Editing a nanobody against an SH3 domain-binding glutamic acid-rich-like protein

The starting design is a nanobody modelled against the SH3 domain-binding glutamic acid-rich-like protein of Sedentaria. Every structure and every change in binding described here is a computed prediction, and none has been checked by measurement. Residues are numbered sequentially along each chain, without an antibody numbering scheme.

Target: MVIKVYVSLVSGNVLMKVKQEHIRRILDVKKIPYEEIDLASPMCKEEKKFMQEKLKMAEEDLPALPPQIFKDKEHRGDYDGFFHALEAEELYSYLDIDVPKHEVEYIRKLESHRA

Starting design: QVQLVESGGGLVQPGGSLRLSCAASGFPFSSNFMSWVRQAPGEGFEWVSSIFRSGLILDGDSAKGRFTTSRDDAKNTLYLQMSNLQPEDTGVYYCATDDSSSGSGGKESWGQGTQVTVSS

Backbone model:
Amino acid sequence: MVIKVYVSLVSGNVLMKVKQEHIRRILDVKKIPYEEIDLASPMCKEEKKFMQEKLKMAEEDLPALPPQIFKDKEHRGDYDGFFHALEAEELYSYLDIDVPKHEVEYIRKLESHRA
Amino acid sequence: QVQLVESGGGLVQPGGSLRLSCAASGFPFSSNFMSWVRQAPGEGFEWVSSIFRSGLILDGDSAKGRFTTSRDDAKNTLYLQMSNLQPEDTGVYYCATDDSSSGSGGKESWGQGTQVTVSS
Repeated sequence: MVIKVYVSLVSGNVLMKVKQEHIRRILDVKKIPYEEIDLASPMCKEEKKFMQEKLKMAEEDLPALPPQIFKDKEHRGDYDGFFHALEAEELYSYLDIDVPKHEVEYIRKLESHRA
Repeated sequence: QVQLVESGGGLVQPGGSLRLSCAASGFPFSSNFMSWVRQAPGEGFEWVSSIFRSGLILDGDSAKGRFTTSRDDAKNTLYLQMSNLQPEDTGVYYCATDDSSSGSGGKESWGQGTQVTVSS
């Protein structure tokens, strides 16, 4: 089980950099483990090919732009999907991962306090 | 139609301060992340900072420790408070956003910019 975030670290697109940094910050703060895959790296040709094949089959007429989020080999979405999931408090289901243990304990304490 | 209009630029001495404003209209301002971007003469665009709907602020390398970004959703206005300005901060400062909340693939909108000049 590994969350992978496909990024472009040498892109001149300023707003793409902002989106990539936002994902990184949220995953770090929530202590969600992830691996960052830089599509601009020559060492990542197979990962780039994999991503393009997965996204091409789903949206053939629209080029896929970083950032893109996968759990193992399953595409979870792009920044728009991440943003909507975060705002709807559905990030863990969007990523298809369990709620981290420290958040489970915090939620349990809040629920017992209200009871 | 999205409109972003920057103001507050000008000439300032090194070490000085400026406050930039960006007046926004034509979109749901409170739903979008907003960004400050700058461009020095003859160079590419450099990300300065962004502020998200939640209030989270992300700073680029140039803003860290010297610039403070804020927003007033009631006035549809983005602010950049700049302090301890240096000649390297000279450039045109733009506010920008994109349409991440609609799933349309991030259509970018930019203002026309405001000139900041730091010179002794």

The nanobody sits on a largely helical face of the target. Its framework residues Val37 and Trp47 cover target Val14, with Trp47 extending to Val18 and Glu21. CDR1 sets Phe33 against target Val18, Lys19 and Tyr79, while CDR2 lies along target Glu21, His22 and Arg25. Salt bridges join binder Arg53 to target Glu87 and binder Asp98 to target Lys19, and CDR3 also reaches target Leu15, Tyr79 and His84.

Each step edits the nanobody and is judged against the parent sequence, the most favorable design up to that point.

Step 1. Problem: What follows from changing Phe52 to Leu in CDR2? Solution: The edit is predicted to be severely damaging. Phe52 rests against target His22, and with leucine the complex can no longer be modelled reliably. Leucine is hydrophobic too, so the loss suggests that the size or flat shape of the ring matters. The starting design remains the parent.

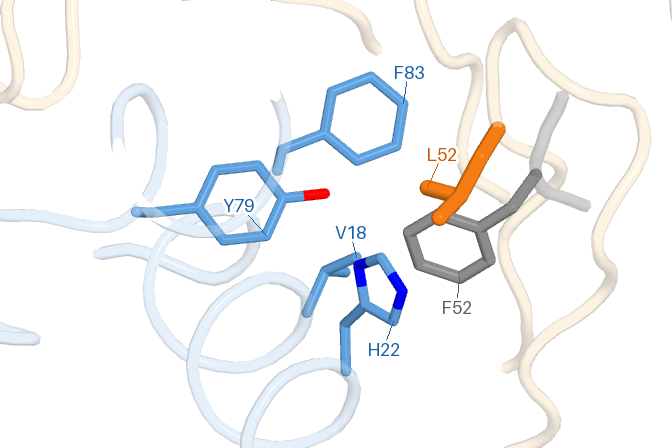
Phe52 to Leu near target Val18, His22, Tyr79 and Phe83, with the old side chain gray, the new one orange and target residues blue. The close-ups each come from a single predicted structure, whose polar contacts are dashed; a bond that most other predictions lack is treated as absent in the text.

Step 2. Problem: How does Glu108 to Val, in CDR3, fare? Solution: It comes out behind in the prediction. Both side chains lie against target Leu15. Binder Trp110 gains contact with target Val14, but binder Phe33 loses target Tyr79. A more hydrophobic neighbor for Leu15 seems to bring too little to offset shifts elsewhere, and Glu108 stays.

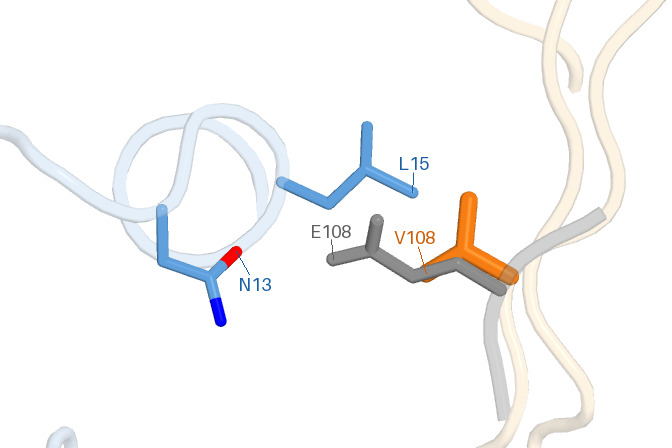
Glu108 to Val beside target Asn13 and Leu15.

Step 3. Problem: What happens when Leu56 to Ile in CDR2 is paired with Gly105 to Ala in CDR3? Solution: The pair falls far behind in the prediction and is dropped. In the parent, Leu56 leans on target Arg25 and Gly105 grazes target Asp80; the variant has no dependable placement. Branching nearer the backbone or the loss of glycine's flexibility could be responsible, and this step cannot separate them.

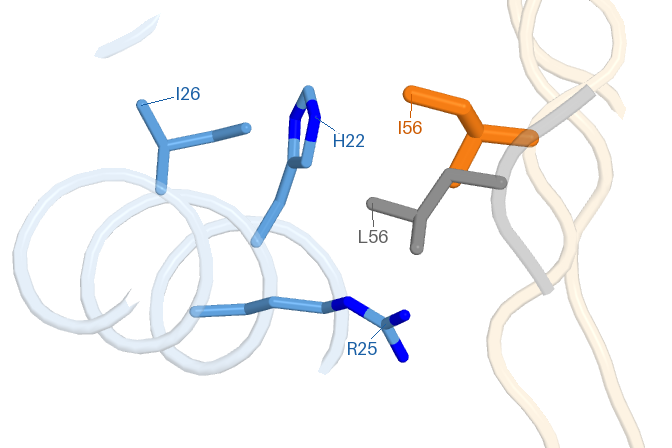
Leu56 to Ile near target His22, Arg25 and Ile26.

Step 4. Problem: What is the effect of Arg53 to Val in CDR2 together with Ser104 to Asp in CDR3? Solution: The combination is predicted to be advantageous. Arginine's salt bridge to target Glu87 gives way to valine nestling against target Phe83 and Glu87. Ser104 only brushes target Asp80, and Asp104 has no persistent partner. Binder Phe52 also gains target Val18, and binder Ser100 forms a hydrogen bond to Asp80. Nonpolar contact may be worth more here than an exposed charge pair, though neither edit can be credited alone. Both enter the parent sequence.

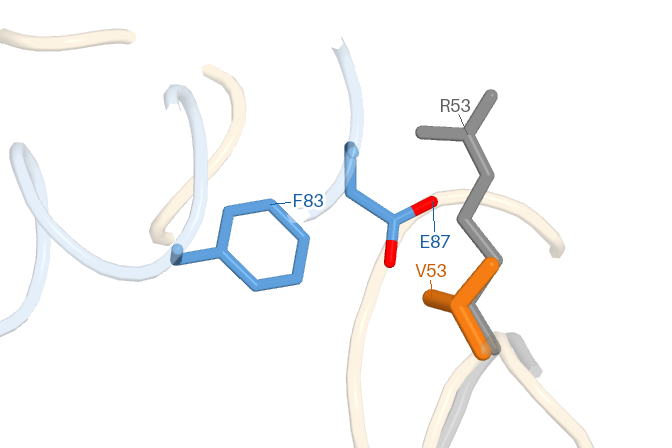
Arg53 to Val beside target Phe83 and Glu87.

Step 5. Problem: How does CDR2 respond to Ser50 to His combined with Phe52 to Trp? Solution: Heavy damage is predicted, and the parent stands. Ser50 lies at the edge of target Val18, while Phe52 meets Val18 and His22. With both enlarged, no trustworthy complex emerges. Crowding against the helix is plausible, but either edit could cause it.

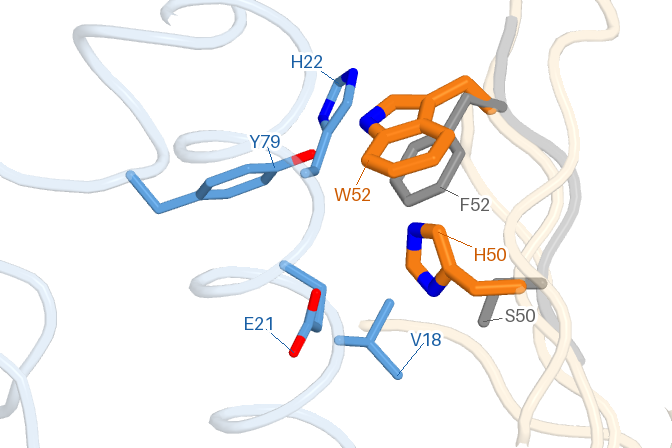
Ser50 to His and Phe52 to Trp near target Val18, Glu21, His22 and Tyr79.

Step 6. Problem: What does Ser101 to Gly do in CDR3? Solution: It is predicted to be tolerated, leaving binding about level. In the current parent, serine only skims target Phe83 and His84. Glycine makes a backbone hydrogen bond to His84, which needs no side chain, but this brings no clear advantage and the edit is not kept.

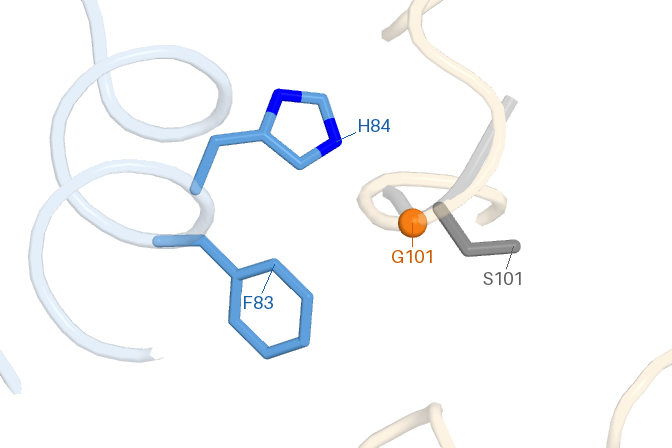
Ser101 to Gly beside target Phe83 and His84.

Step 7. Problem: How do Thr97 to His and Gly106 to Leu, both in CDR3, compare with the parent? Solution: They come out behind in the prediction and are discarded. Position 97 stays marginal to target Leu15. Gly106 lightly touches target Lys19 and Asp80, whereas leucine reaches target Leu65. Meanwhile binder Asp98 loses its packing with Lys19, and binder Ser100 loses both its hydrogen bond to Asp80 and its contact with target Phe83. The new hydrophobic contact appears not to repay the disturbance to the loop.

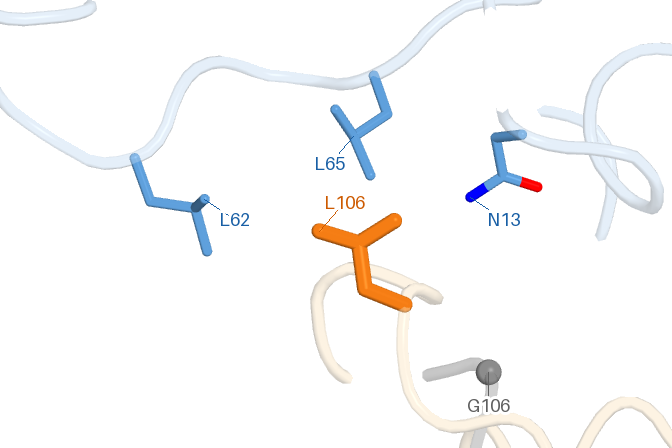
Gly106 to Leu with target Asn13, Leu62 and Leu65.

Step 8. Problem: What comes of Phe33 to Ser in CDR1? Solution: The prediction puts it far behind, so it is rejected. The ring spans target Val18, Lys19 and Tyr79, and the serine variant finds no reliable binding position. A small polar side chain probably leaves this largely nonpolar patch unfilled.

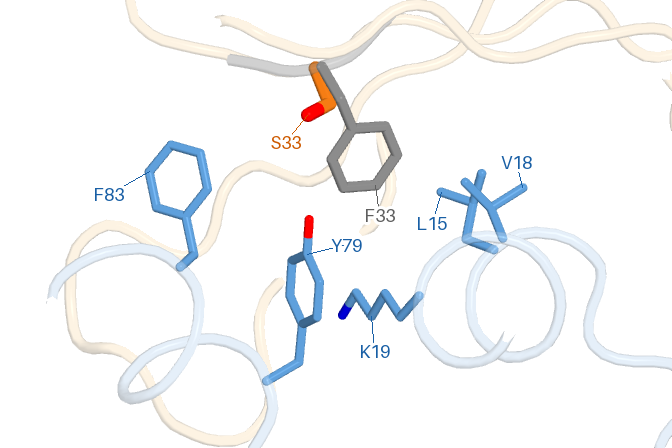
Phe33 to Ser among target Leu15, Val18, Lys19, Tyr79 and Phe83.

Step 9. Problem: Where does Ser101 to Gln leave the design? Solution: Predicted binding is essentially unchanged, and serine is retained. Its faint contacts with target Phe83 and His84 disappear, and glutamine finds no lasting partner. Neighboring binder Ser100 also loses its hold on target Asp80, Phe83 and His84. The contacts do not explain why this costs so little.

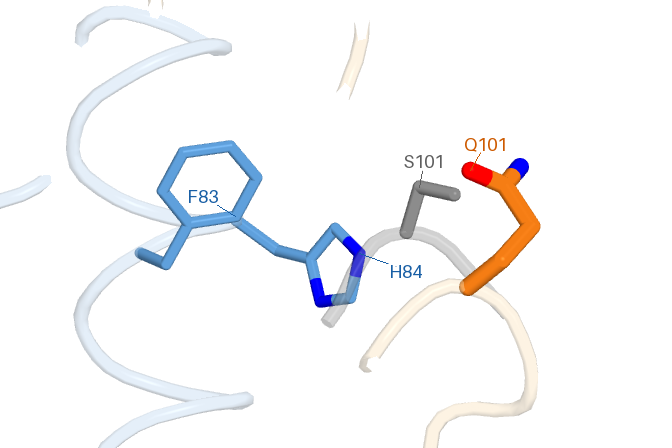
Ser101 to Gln near target Phe83 and His84.

Step 10. Problem: What results from Phe52 to Thr with Leu58 to Val, both in CDR2? Solution: The pair is predicted to be very damaging and is set aside. Phe52 covers target Val18 and His22, and Leu58 stretches across target Glu21, His22 and Arg25. The variant cannot be placed with confidence. Shorter side chains may fail to reach the helix, although step 1 shows that an edit at 52 can do this much harm alone.

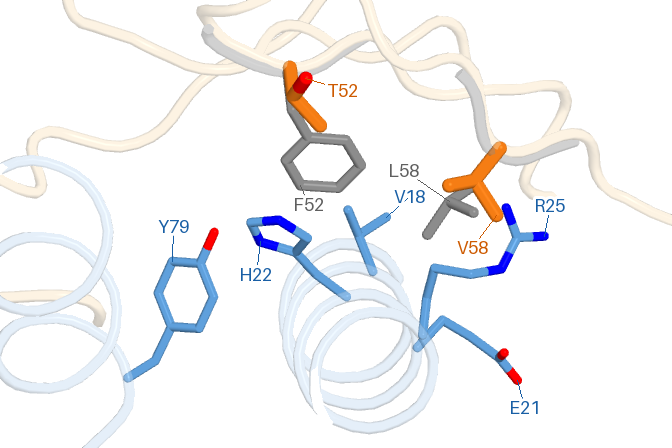
Phe52 to Thr and Leu58 to Val near target Val18, Glu21, His22, Arg25 and Tyr79.

Step 11. Problem: What follows from Phe33 to Trp in CDR1? Solution: It comes out ahead in the prediction. Tryptophan keeps the contacts with target Val18, Lys19 and Tyr79 and extends to Leu15 and Phe83. Binder Gly106 also gains a backbone hydrogen bond to target Asp80. Taken with the serine result, this suggests a roomy hydrophobic site that a larger ring fills better. Trp33 joins the parent sequence.

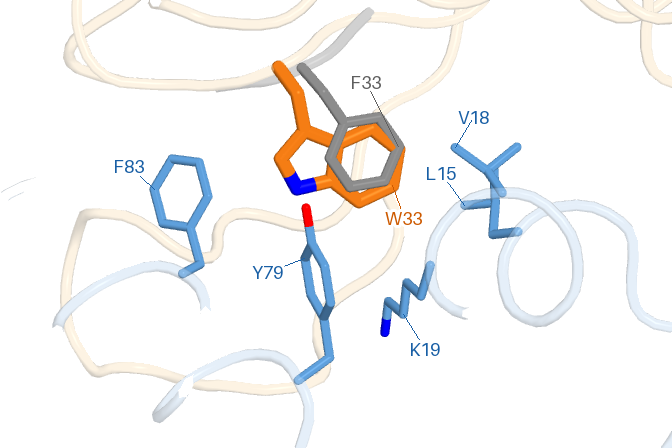
Phe33 to Trp among target Leu15, Val18, Lys19, Tyr79 and Phe83.

Step 12. Problem: How does Ser50 to Met in CDR2 turn out? Solution: A large loss is predicted, and Ser50 stays. Serine makes only glancing contact with target Val18, yet methionine leaves the binding position unresolved. The likely reason is a lack of room, which would also fit the histidine in step 5.

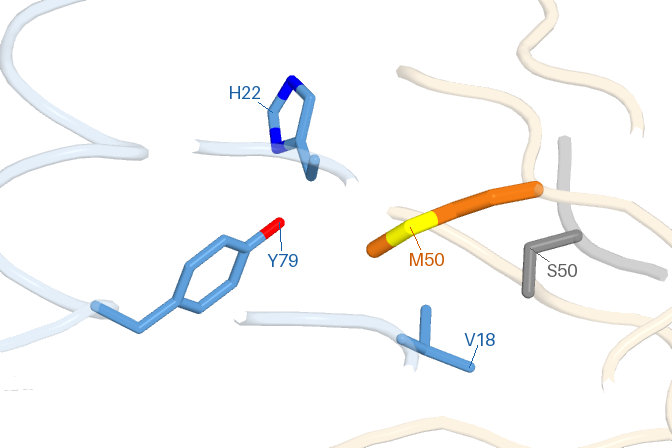
Ser50 to Met near target Val18, His22 and Tyr79.

Step 13. Problem: What happens with Glu108 to Met in CDR3? Solution: It lands far behind in the prediction and is not adopted. Methionine still meets target Leu15, but binder Val53 loses target Phe83, binder Asp98 loses its packing with target Lys19, and binder Ser100 loses its hydrogen bond to target Asp80. As with valine, the local contact survives while others go, so glutamate may help position the loop or the whole nanobody.

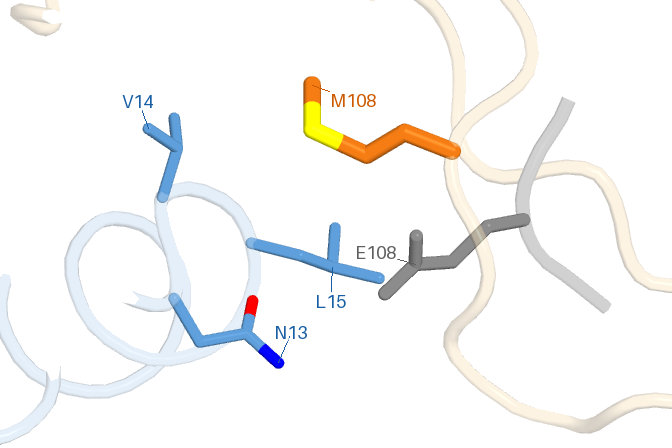
Glu108 to Met beside target Asn13, Val14 and Leu15.

Step 14. Problem: What is the effect of Leu56 to Arg in CDR2? Solution: The edit is predicted to be strongly damaging, leaving the parent as it is. Leucine lies along target Arg25, and the arginine variant yields no credible complex. Repulsion between positive charges may contribute. It cannot explain the isoleucine variant in step 3, where shape or the accompanying edit may matter.

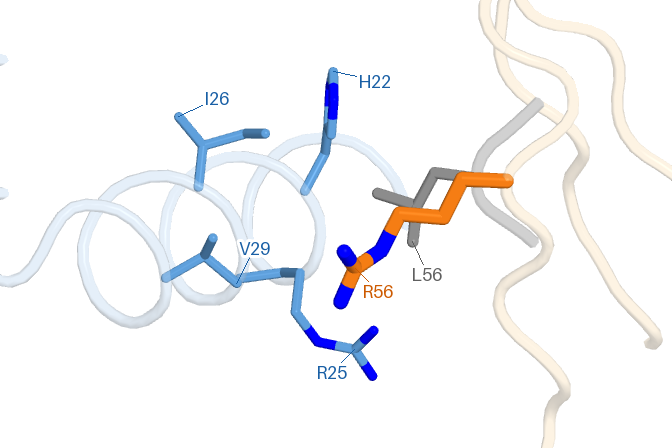
Leu56 to Arg near target His22, Arg25, Ile26 and Val29.

Step 15. Problem: How does Phe52 to Asn in CDR2 fare alongside Glu108 to Lys in CDR3? Solution: The two come out far behind in the prediction, and neither is kept. In the parent, Phe52 contacts target His22 and Glu108 contacts target Leu15; the variant's placement is too uncertain to read. Losing the ring or reversing the charge might each suffice, since both positions have already proved sensitive to single edits.

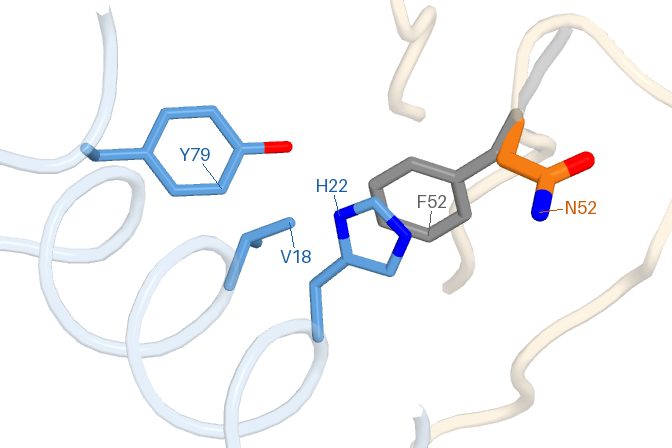
Phe52 to Asn near target Val18, His22 and Tyr79.

Step 16. Problem: What does Phe29 to Leu do in CDR1? Solution: It is predicted to be advantageous and is carried forward. Neither side chain stays in touch with the target. Elsewhere, binder Phe45 gains target Val14 as binder Trp47 loses it, and binder Asp104 and Gly105 form backbone hydrogen bonds to target Asp80 and Lys19, respectively. Binder Gly106 loses its bond to Asp80, and binder Asp98 its packing with Lys19. The effect seems indirect, perhaps a resettling of the loops, and the contacts do not establish the cause.

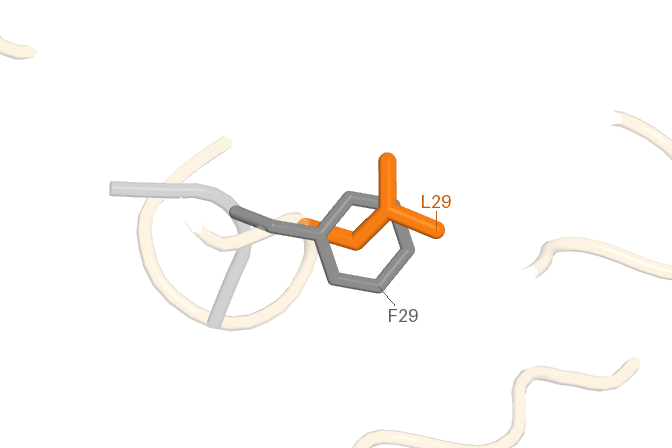
Phe29 to Leu, with no target residue close enough to be drawn.

The best design overall carries Phe29 to Leu, Phe33 to Trp, Arg53 to Val and Ser104 to Asp. It comes out far ahead of the start in the prediction, and its interface is modelled with moderate confidence.

Final design: QVQLVESGGGLVQPGGSLRLSCAASGFPLSSNWMSWVRQAPGEGFEWVSSIFVSGLILDGDSAKGRFTTSRDDAKNTLYLQMSNLQPEDTGVYYCATDDSSSGDGGKESWGQGTQVTVSS

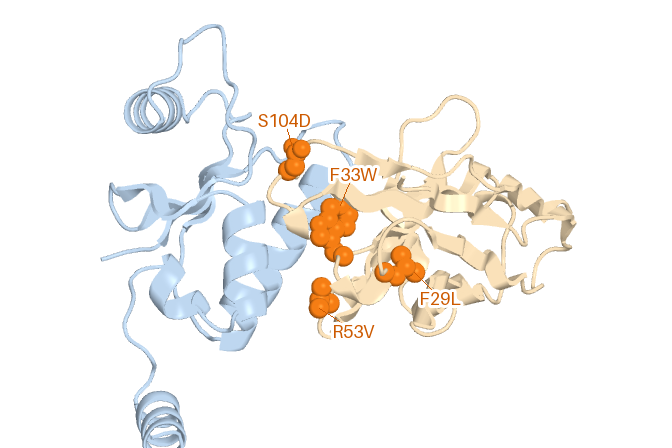
The whole final complex, with the target pale blue, the binder pale orange and side chains that differ from the start as orange spheres.

Against this target, the predictions favor broad nonpolar coverage of the helical face. Binder position 33 does best with tryptophan, spanning target Leu15, Val18, Tyr79 and Phe83, and position 52 with phenylalanine against target Val18 and His22. Framework Val37, Phe45 and Trp110 surround target Val14, while Trp47 and Leu58 continue along the helix. Valine at 53 appears to suit target Phe83, though it is tested only together with Asp104. In CDR3, Asp98 forms a salt bridge with target Lys19, and Ser100 and the backbone at 104 and 105 hydrogen-bond to target Asp80.

The predictions also favor keeping a small serine at binder position 50, leucine at 56 and glutamate at 108, with leucine at 29 helping from outside the interface. Position 101 accepts glycine or glutamine without gain. They argue against shrinking the rings at 33 or 52, adding bulk at 50, putting a positive charge at 56 beside target Arg25, or making 108 hydrophobic simply because it touches target Leu15.